Designing a nanobody against a SinR family protein

The target is a SinR family protein from the Terrabacteria group, and the sequence used here may be just one domain of it.

Target sequence: MTKYLVSYDLSRPGQDYSKLIEHMKSYGTWAHPLKSVWVIVTTKTAVAVRNDASAYLDANDKILVVELGHPAAWRGLSDELTQWLKNNL

Starting nanobody: QVQLQESGGGLVQAGGSLRLSCAASGRTFSKYYFGWFRKAPGKEREFVAAIIGSGGNTYYADSVKGRFAFSRDNAKNTVYLQMNSLKPEDTAVYYCVAAKPEGFNVLSEKSYKYWGQGTQVTVSS

The site on the target runs from a helix (K19, E22, H23, K25, S26) through a short loop (Y27, G28) into a strand (T29, W30, A31). It also takes in the helical residues Y56, E80, L81, W84 and N88.

All structures and binding effects below are computed, and none has been measured. Numbering is sequential along each chain, not an antibody scheme. Each design changes the best nanobody so far, called the parent. The first parent is the starting sequence, which has no reliable predicted position on the target.

Design 1. The changes are N to T at position 57 and Y to L at position 59, both in CDR2, and P to V at position 101 in CDR3. The predicted effect is negative. Neither this design nor the parent docks convincingly, so there are no contacts to explain why.

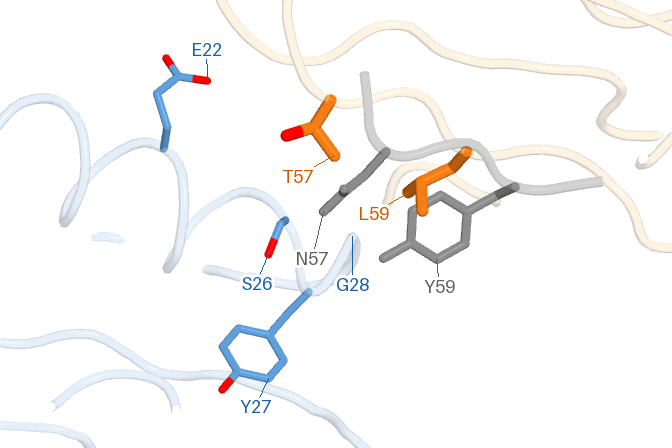
Y to L at position 59 and N to T at position 57, with old side chains in gray, new ones in orange, and target residues E22, S26, Y27 and G28 in blue. In every panel, a dashed line is a polar contact in that particular model; the text counts only contacts that most of the models share.

Design 2. Y to G at position 33 in CDR1, Y to E at position 59 and P to L at position 101 are together predicted to bind worse. Two aromatic rings are removed, but with the binding mode still unresolved, the loss cannot be traced to any contact.

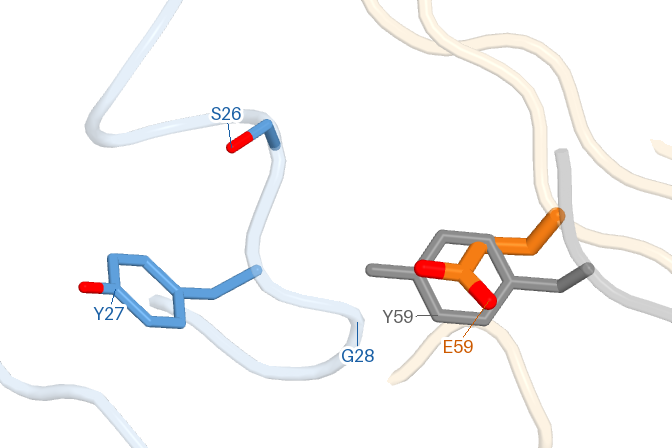
Y to E at position 59, with target residues S26, Y27 and G28.

Design 3. G to F at position 55 in CDR2 and G to M at position 103 in CDR3 are predicted to stabilize the complex. A well-defined pose appears. The new F55 rests against the target's H23 and Y56, while M103 settles among the target's A31, E80, L81 and W84. Glycine has no side chain to offer either patch, so the gain plausibly comes from burying nonpolar surface, though the two contributions cannot be separated. This becomes the parent.

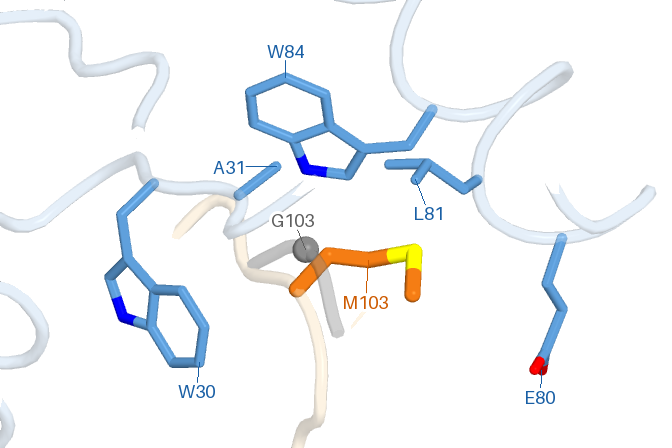
G to M at position 103, with target residues W30, A31, E80, L81 and W84.

Design 4. With S to A at position 54 in CDR2, plus K to I at position 100 and F to Y at position 104 in CDR3, predicted binding is stronger. A54 gives up serine's hydrogen bond to the target's E22 but still lies against it. Position 100 has no lasting target contact before or after. Y104 keeps what phenylalanine had: packing on the target's W30, a backbone-to-backbone hydrogen bond with that residue, and a backbone hydrogen bond to the target's W84. It also reaches the target's G28, which may account for some of the gain. All three changes carry forward.

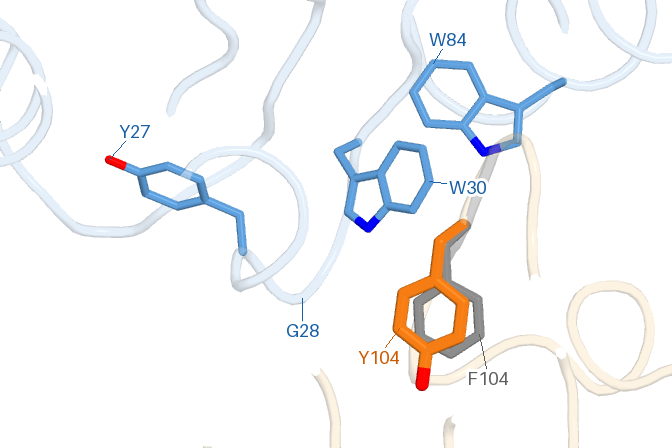
F to Y at position 104, with target residues Y27, G28, W30 and W84.

Design 5. Three CDR3 changes, E to R at position 102, V to A at position 106 and S to N at position 108, leave predicted binding about the same. E102 only grazes the target's W30, whereas R102 forms a salt bridge with the target's E80. A106 keeps valine's packing and backbone hydrogen bond with the target's G28, and position 108 stays out of contact. Elsewhere, the binder's I52 and Y59 gain packing on the target's S26 and Y27 respectively, while its P101 loses the target's W30. Gains and losses may cancel, and the parent stays.

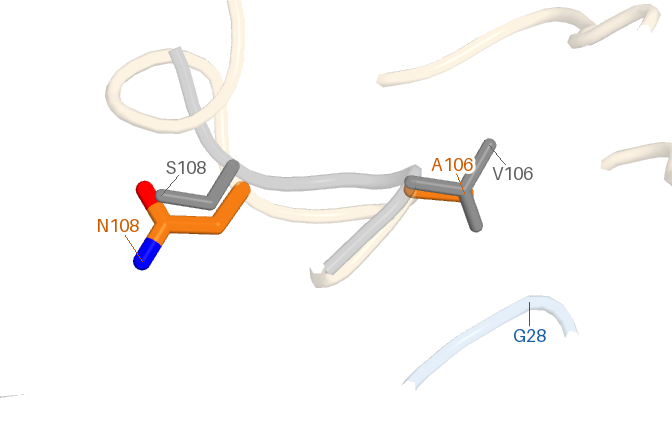
V to A at position 106 and S to N at position 108, with target residue G28.

Design 6. Y to I at position 59 and K to Y at position 110 in CDR3 give a design that is inferior by the score. The parent's Y59 lies on the target's G28 and hydrogen bonds to the target backbone at S26 and G28. Isoleucine manages only a glancing touch on G28. Position 110 loses just a marginal contact with the target's N87, so the missing ring is the likelier cause.

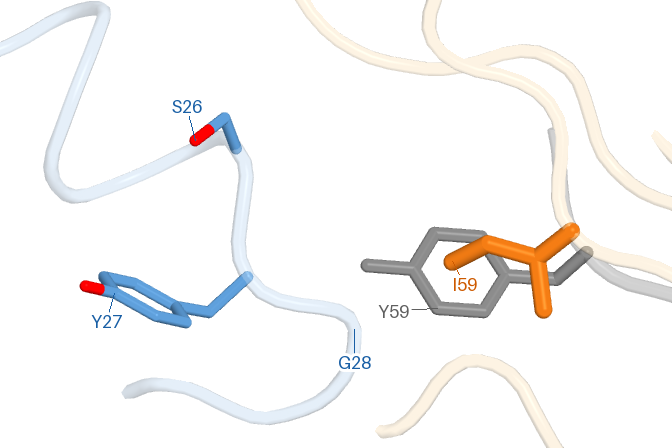
Y to I at position 59, with target residues S26, Y27 and G28.

Design 7. A to L at position 54, P to L at position 101 and Y to P at position 104 are predicted to destabilize the complex severely. No dependable pose remains. In the parent, A54 sits against the target's E22, and both P101 and Y104 pack on the target's W30. Proline at 104 lacks both the ring and a backbone NH, so it probably pairs poorly with the target strand, though the other changes may also hurt.

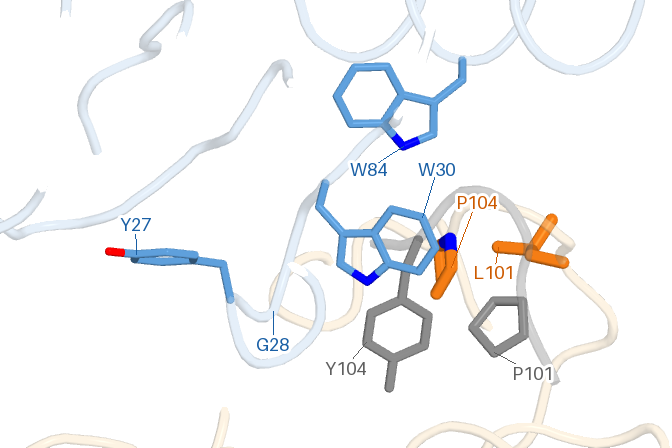
Y to P at position 104 and P to L at position 101, with target residues Y27, G28, W30 and W84.

Design 8. For N to D at position 57 with Y to N at position 59, predicted binding is much weaker, and the placement becomes uncertain. Both original residues hydrogen bond to the backbone of the target's S26. Aspartate cannot donate a hydrogen bond as asparagine does, and a small polar residue at 59 is unlikely to cover the target's G28 as a ring can.

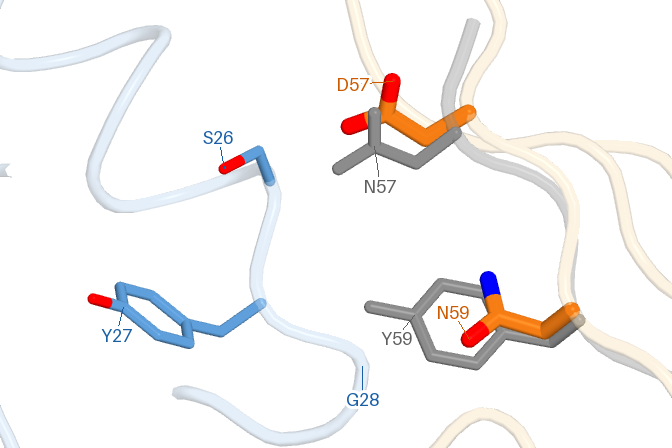
Y to N at position 59 and N to D at position 57, with target residues S26, Y27 and G28.

Design 9. The changes are Y to S at position 59 and Y to F at position 104. The predicted effect is strongly negative, with no trustworthy pose. Both tyrosines pack on the target's G28 in the parent. Phenylalanine at 104 allowed docking in design 3, so serine at 59 is the stronger suspect: it has a hydroxyl, but none of tyrosine's reach or flat surface.

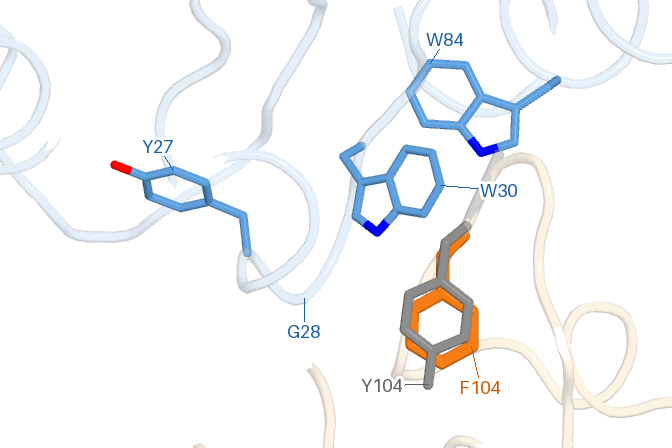
Y to F at position 104, with target residues Y27, G28, W30 and W84.

Design 10. M to F at position 103, Y to F at position 104 and N to S at position 105, all in CDR3, are predicted to bind far worse. F103 touches the same four target residues as methionine. F104 holds on to the target's W30 and W84 but loses G28. N105 packs on the target's T29 and hydrogen bonds to N88, whereas the shorter serine bonds to the target's W84 and N88 and leaves T29. The lost packing may matter more than the extra hydrogen bond.

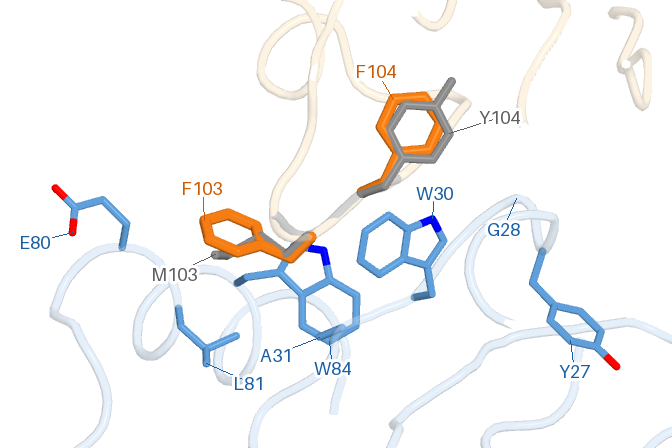
M to F at position 103 and Y to F at position 104, with target residues Y27, G28, W30, A31, E80, L81 and W84.

Design 11. Y to D at position 59 together with Y to L at position 104 is predicted to destabilize the complex greatly. The nanobody no longer docks reliably. Both rings that covered the target's G28 are gone, and aspartate would put a negative charge near backbone carbonyls, so either change could be responsible.

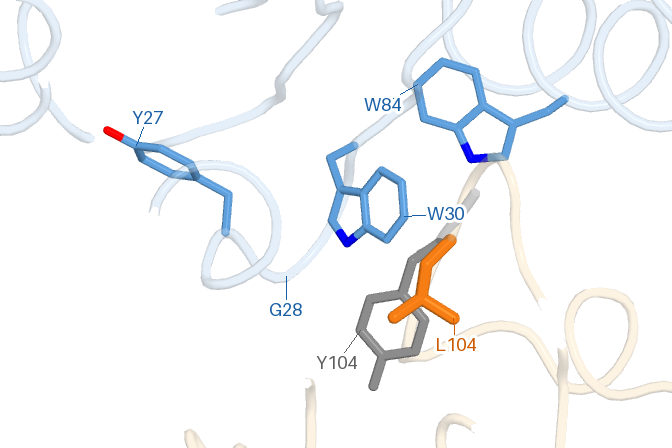
Y to L at position 104, with target residues Y27, G28, W30 and W84.

Design 12. Y to F at position 33 and Y to S at position 59 make the design far inferior by the score, and the pose is unresolved. The parent's Y33 packs on the target's W30 and hydrogen bonds to the backbone of its K25, a bond that phenylalanine's side chain cannot make. However, serine at 59 also accompanied the lost pose in design 9, so this does not establish that the hydroxyl at 33 is essential.

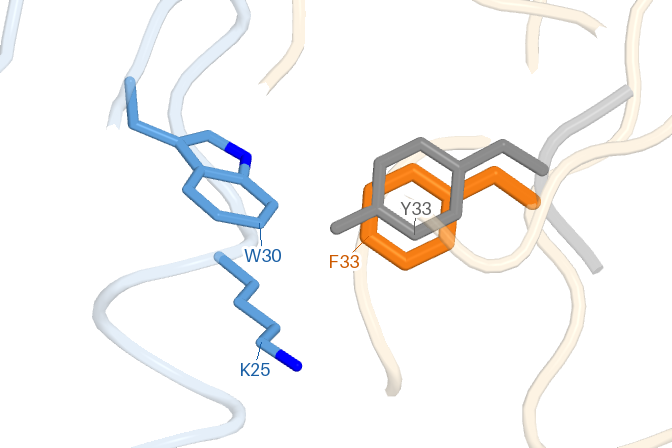
Y to F at position 33, with target residues K25 and W30.

Design 13. With M to W at position 103 and V to L at position 106, predicted binding is far weaker. No clear pose survives. Tryptophan may be too bulky for the space methionine fills by the target's L81 and W84, or leucine may crowd the backbone pairing with the target's G28.

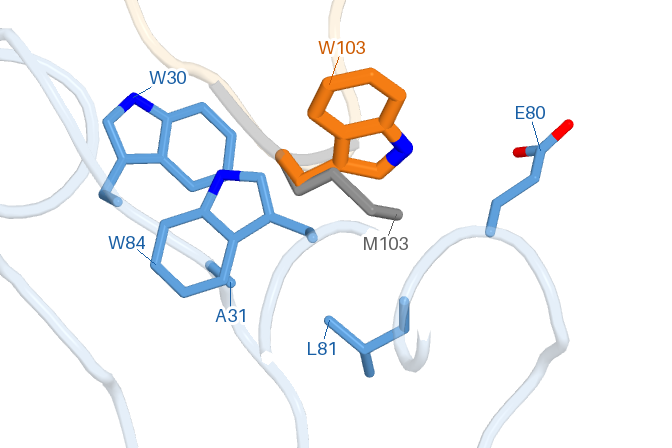
M to W at position 103, with target residues W30, A31, E80, L81 and W84.

Design 14. The changes are I to V at position 52 in CDR2 and M to F at position 103, and the predicted effect is roughly neutral. I52 only brushes the target from K25 to G28, while V52 packs on S26. The binder's N57 gains a hydrogen bond to the target's S26, and its Y59 gains packing on the target's Y27. F103 retains methionine's partners, so a single ring seems to fit, although a cost there could be masked by the valine. The parent is unchanged.

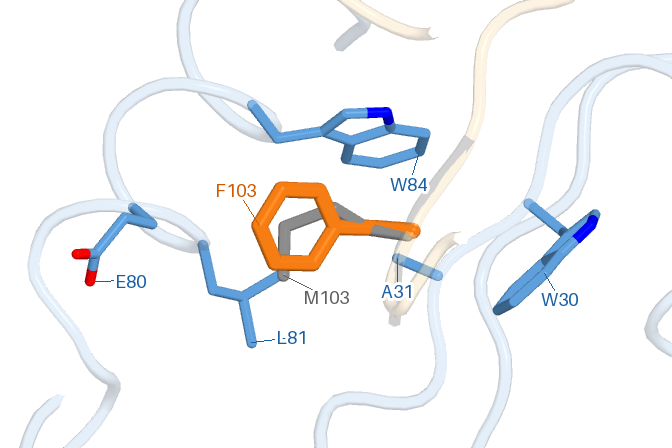
M to F at position 103, with target residues W30, A31, E80, L81 and W84.

Design 15. M to F at position 103 with Y to F at position 104 is predicted to bind worse. Position 103 again keeps its contacts, and F104 again loses the target's G28, which points tentatively to position 104. Design 10 differs only in having serine at 105 and falls further, so asparagine appears to be the better residue there.

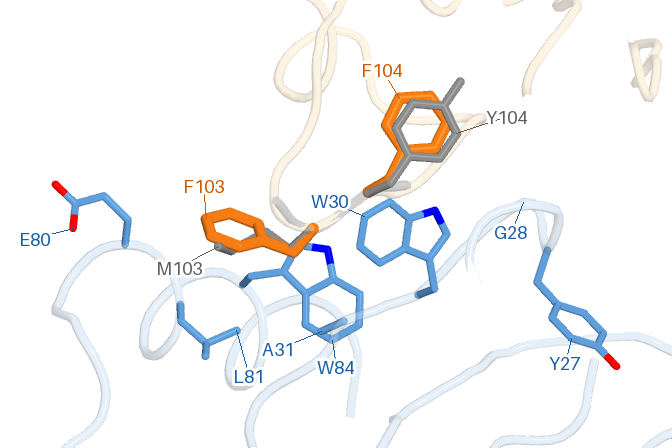
M to F at position 103 and Y to F at position 104, with target residues Y27, G28, W30, A31, E80, L81 and W84.

Design 16. I to L at position 52, F to G at position 55 and Y to F at position 104 have a large negative predicted effect. L52 skims the target just as isoleucine does. Glycine gives up F55's light contacts with the target's H23, S26 and Y56, and F104 lacks the contact with the target's G28. Weakening CDR2 and CDR3 together may explain the size of the drop.

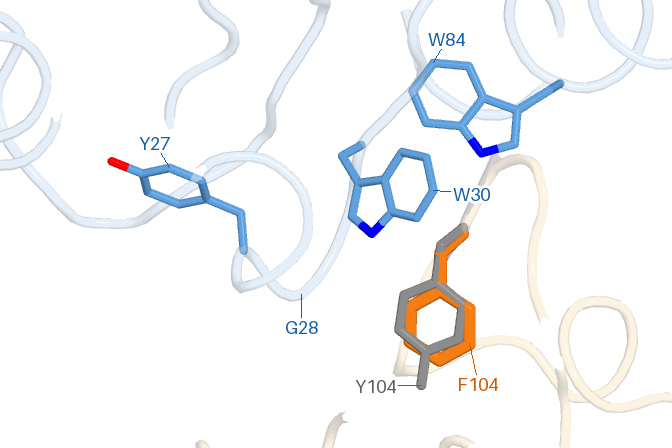
Y to F at position 104, with target residues Y27, G28, W30 and W84.

Design 17. Y to F at position 59 and E to R at position 102 are predicted to bind better. F59 loses the hydrogen bonds to the target backbone at S26 and G28 but still lies on G28, suggesting that the ring matters more than the hydroxyl. R102 replaces a faint touch on the target's W30 with a salt bridge to E80, while the binder's P101 loses its packing on W30. The charge pairing is sensible, but it also formed in design 5 without a net gain, so it cannot take sole credit. This is the new parent.

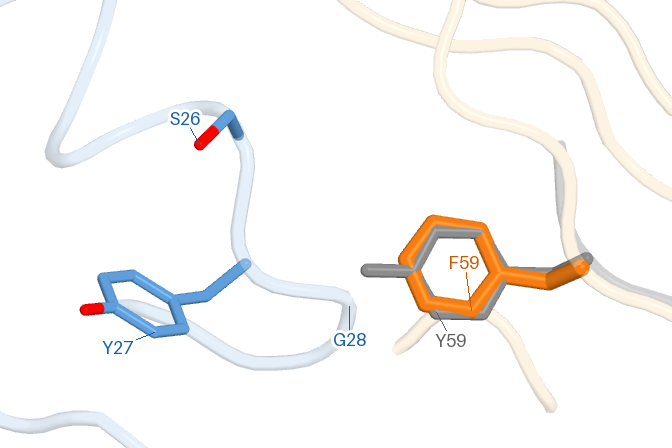
Y to F at position 59, with target residues S26, Y27 and G28.

Design 18. I to V at position 52, A to V at position 99 in CDR3 and V to A at position 106 are predicted to stabilize the complex. V52 turns a loose touch into packing on the target's S26. A106 preserves the packing and backbone pairing with the target's G28, and position 99 has no persistent target contact either way. The binder's F55 gains packing on the target's Y56, N57 a hydrogen bond to the target's S26, and F59 packing on the target's Y27. Smaller side chains at 52 and 106 may let the loops seat closer, although each appeared earlier in a neutral design. All three changes are kept.

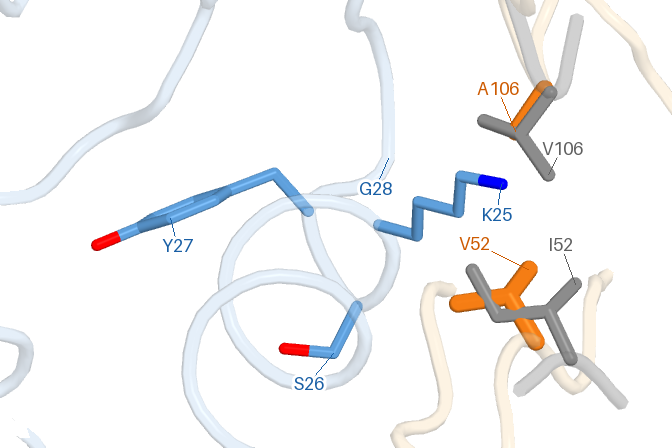
I to V at position 52 and V to A at position 106, with target residues K25, S26, Y27 and G28.

Design 19. With F to P at position 55 and P to L at position 101, predicted binding is much weaker, and the docking becomes unreliable. In this parent, F55 packs on the target's E22, H23 and Y56, and P101 is back against the target's W30. Moving prolines in or out may reshape both loops, on top of removing the ring at 55.

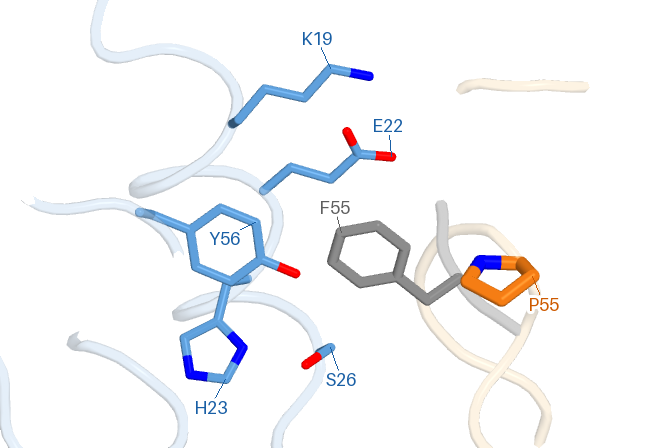
F to P at position 55, with target residues K19, E22, H23, S26 and Y56.

The best overall is design 18, which combines the changes from designs 3, 4, 17 and 18. It is predicted to bind far better than the start, with a confidently modelled interface.

Final nanobody: QVQLQESGGGLVQAGGSLRLSCAASGRTFSKYYFGWFRKAPGKEREFVAAIVGAFGNTFYADSVKGRFAFSRDNAKNTVYLQMNSLKPEDTAVYYCVAVIPRMYNALSEKSYKYWGQGTQVTVSS

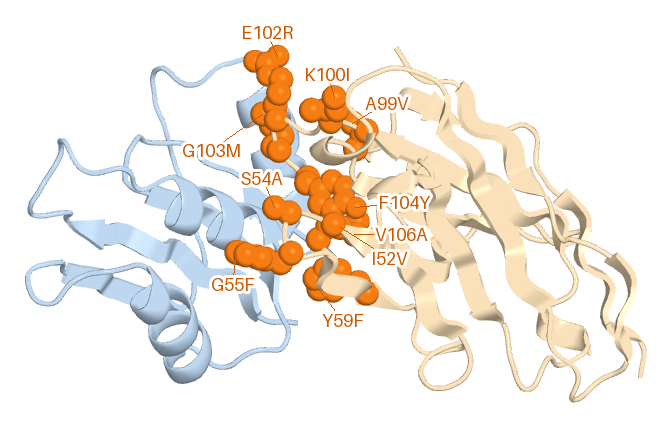
The whole final complex, with the target in pale blue, the nanobody in pale orange, and side chains that differ from the start as orange spheres.

So what does this target want? Since changes come in groups, the pattern is firmer than any single assignment. In CDR3, the predictions favor backbone pairing from the binder's Y104 and A106 to the target's W30 and G28, with tyrosine at 104 and a small side chain at 106. They favor a medium-sized hydrophobic residue at 103, methionine or perhaps phenylalanine, against the target's A31, E80, L81 and W84. Asparagine at 105 hydrogen bonds to the target's T29 and N88, and arginine at 102 complements the target's E80.

In CDR2, the predictions favor aromatic rings at 55, against the target's E22, H23 and Y56, and at 59, over the target's Y27 and G28. Compact V52 and A54 fit against the target helix, and N57 hydrogen bonds to the target's S26. The binder's Y33 and P101 both rest on the target's W30 and are best retained on this evidence.

The predictions disfavor designs with a nonaromatic residue at 55 or 59, a replacement for tyrosine at 104 or proline at 101, serine at 105, or the bulky pair of tryptophan at 103 and leucine at 106.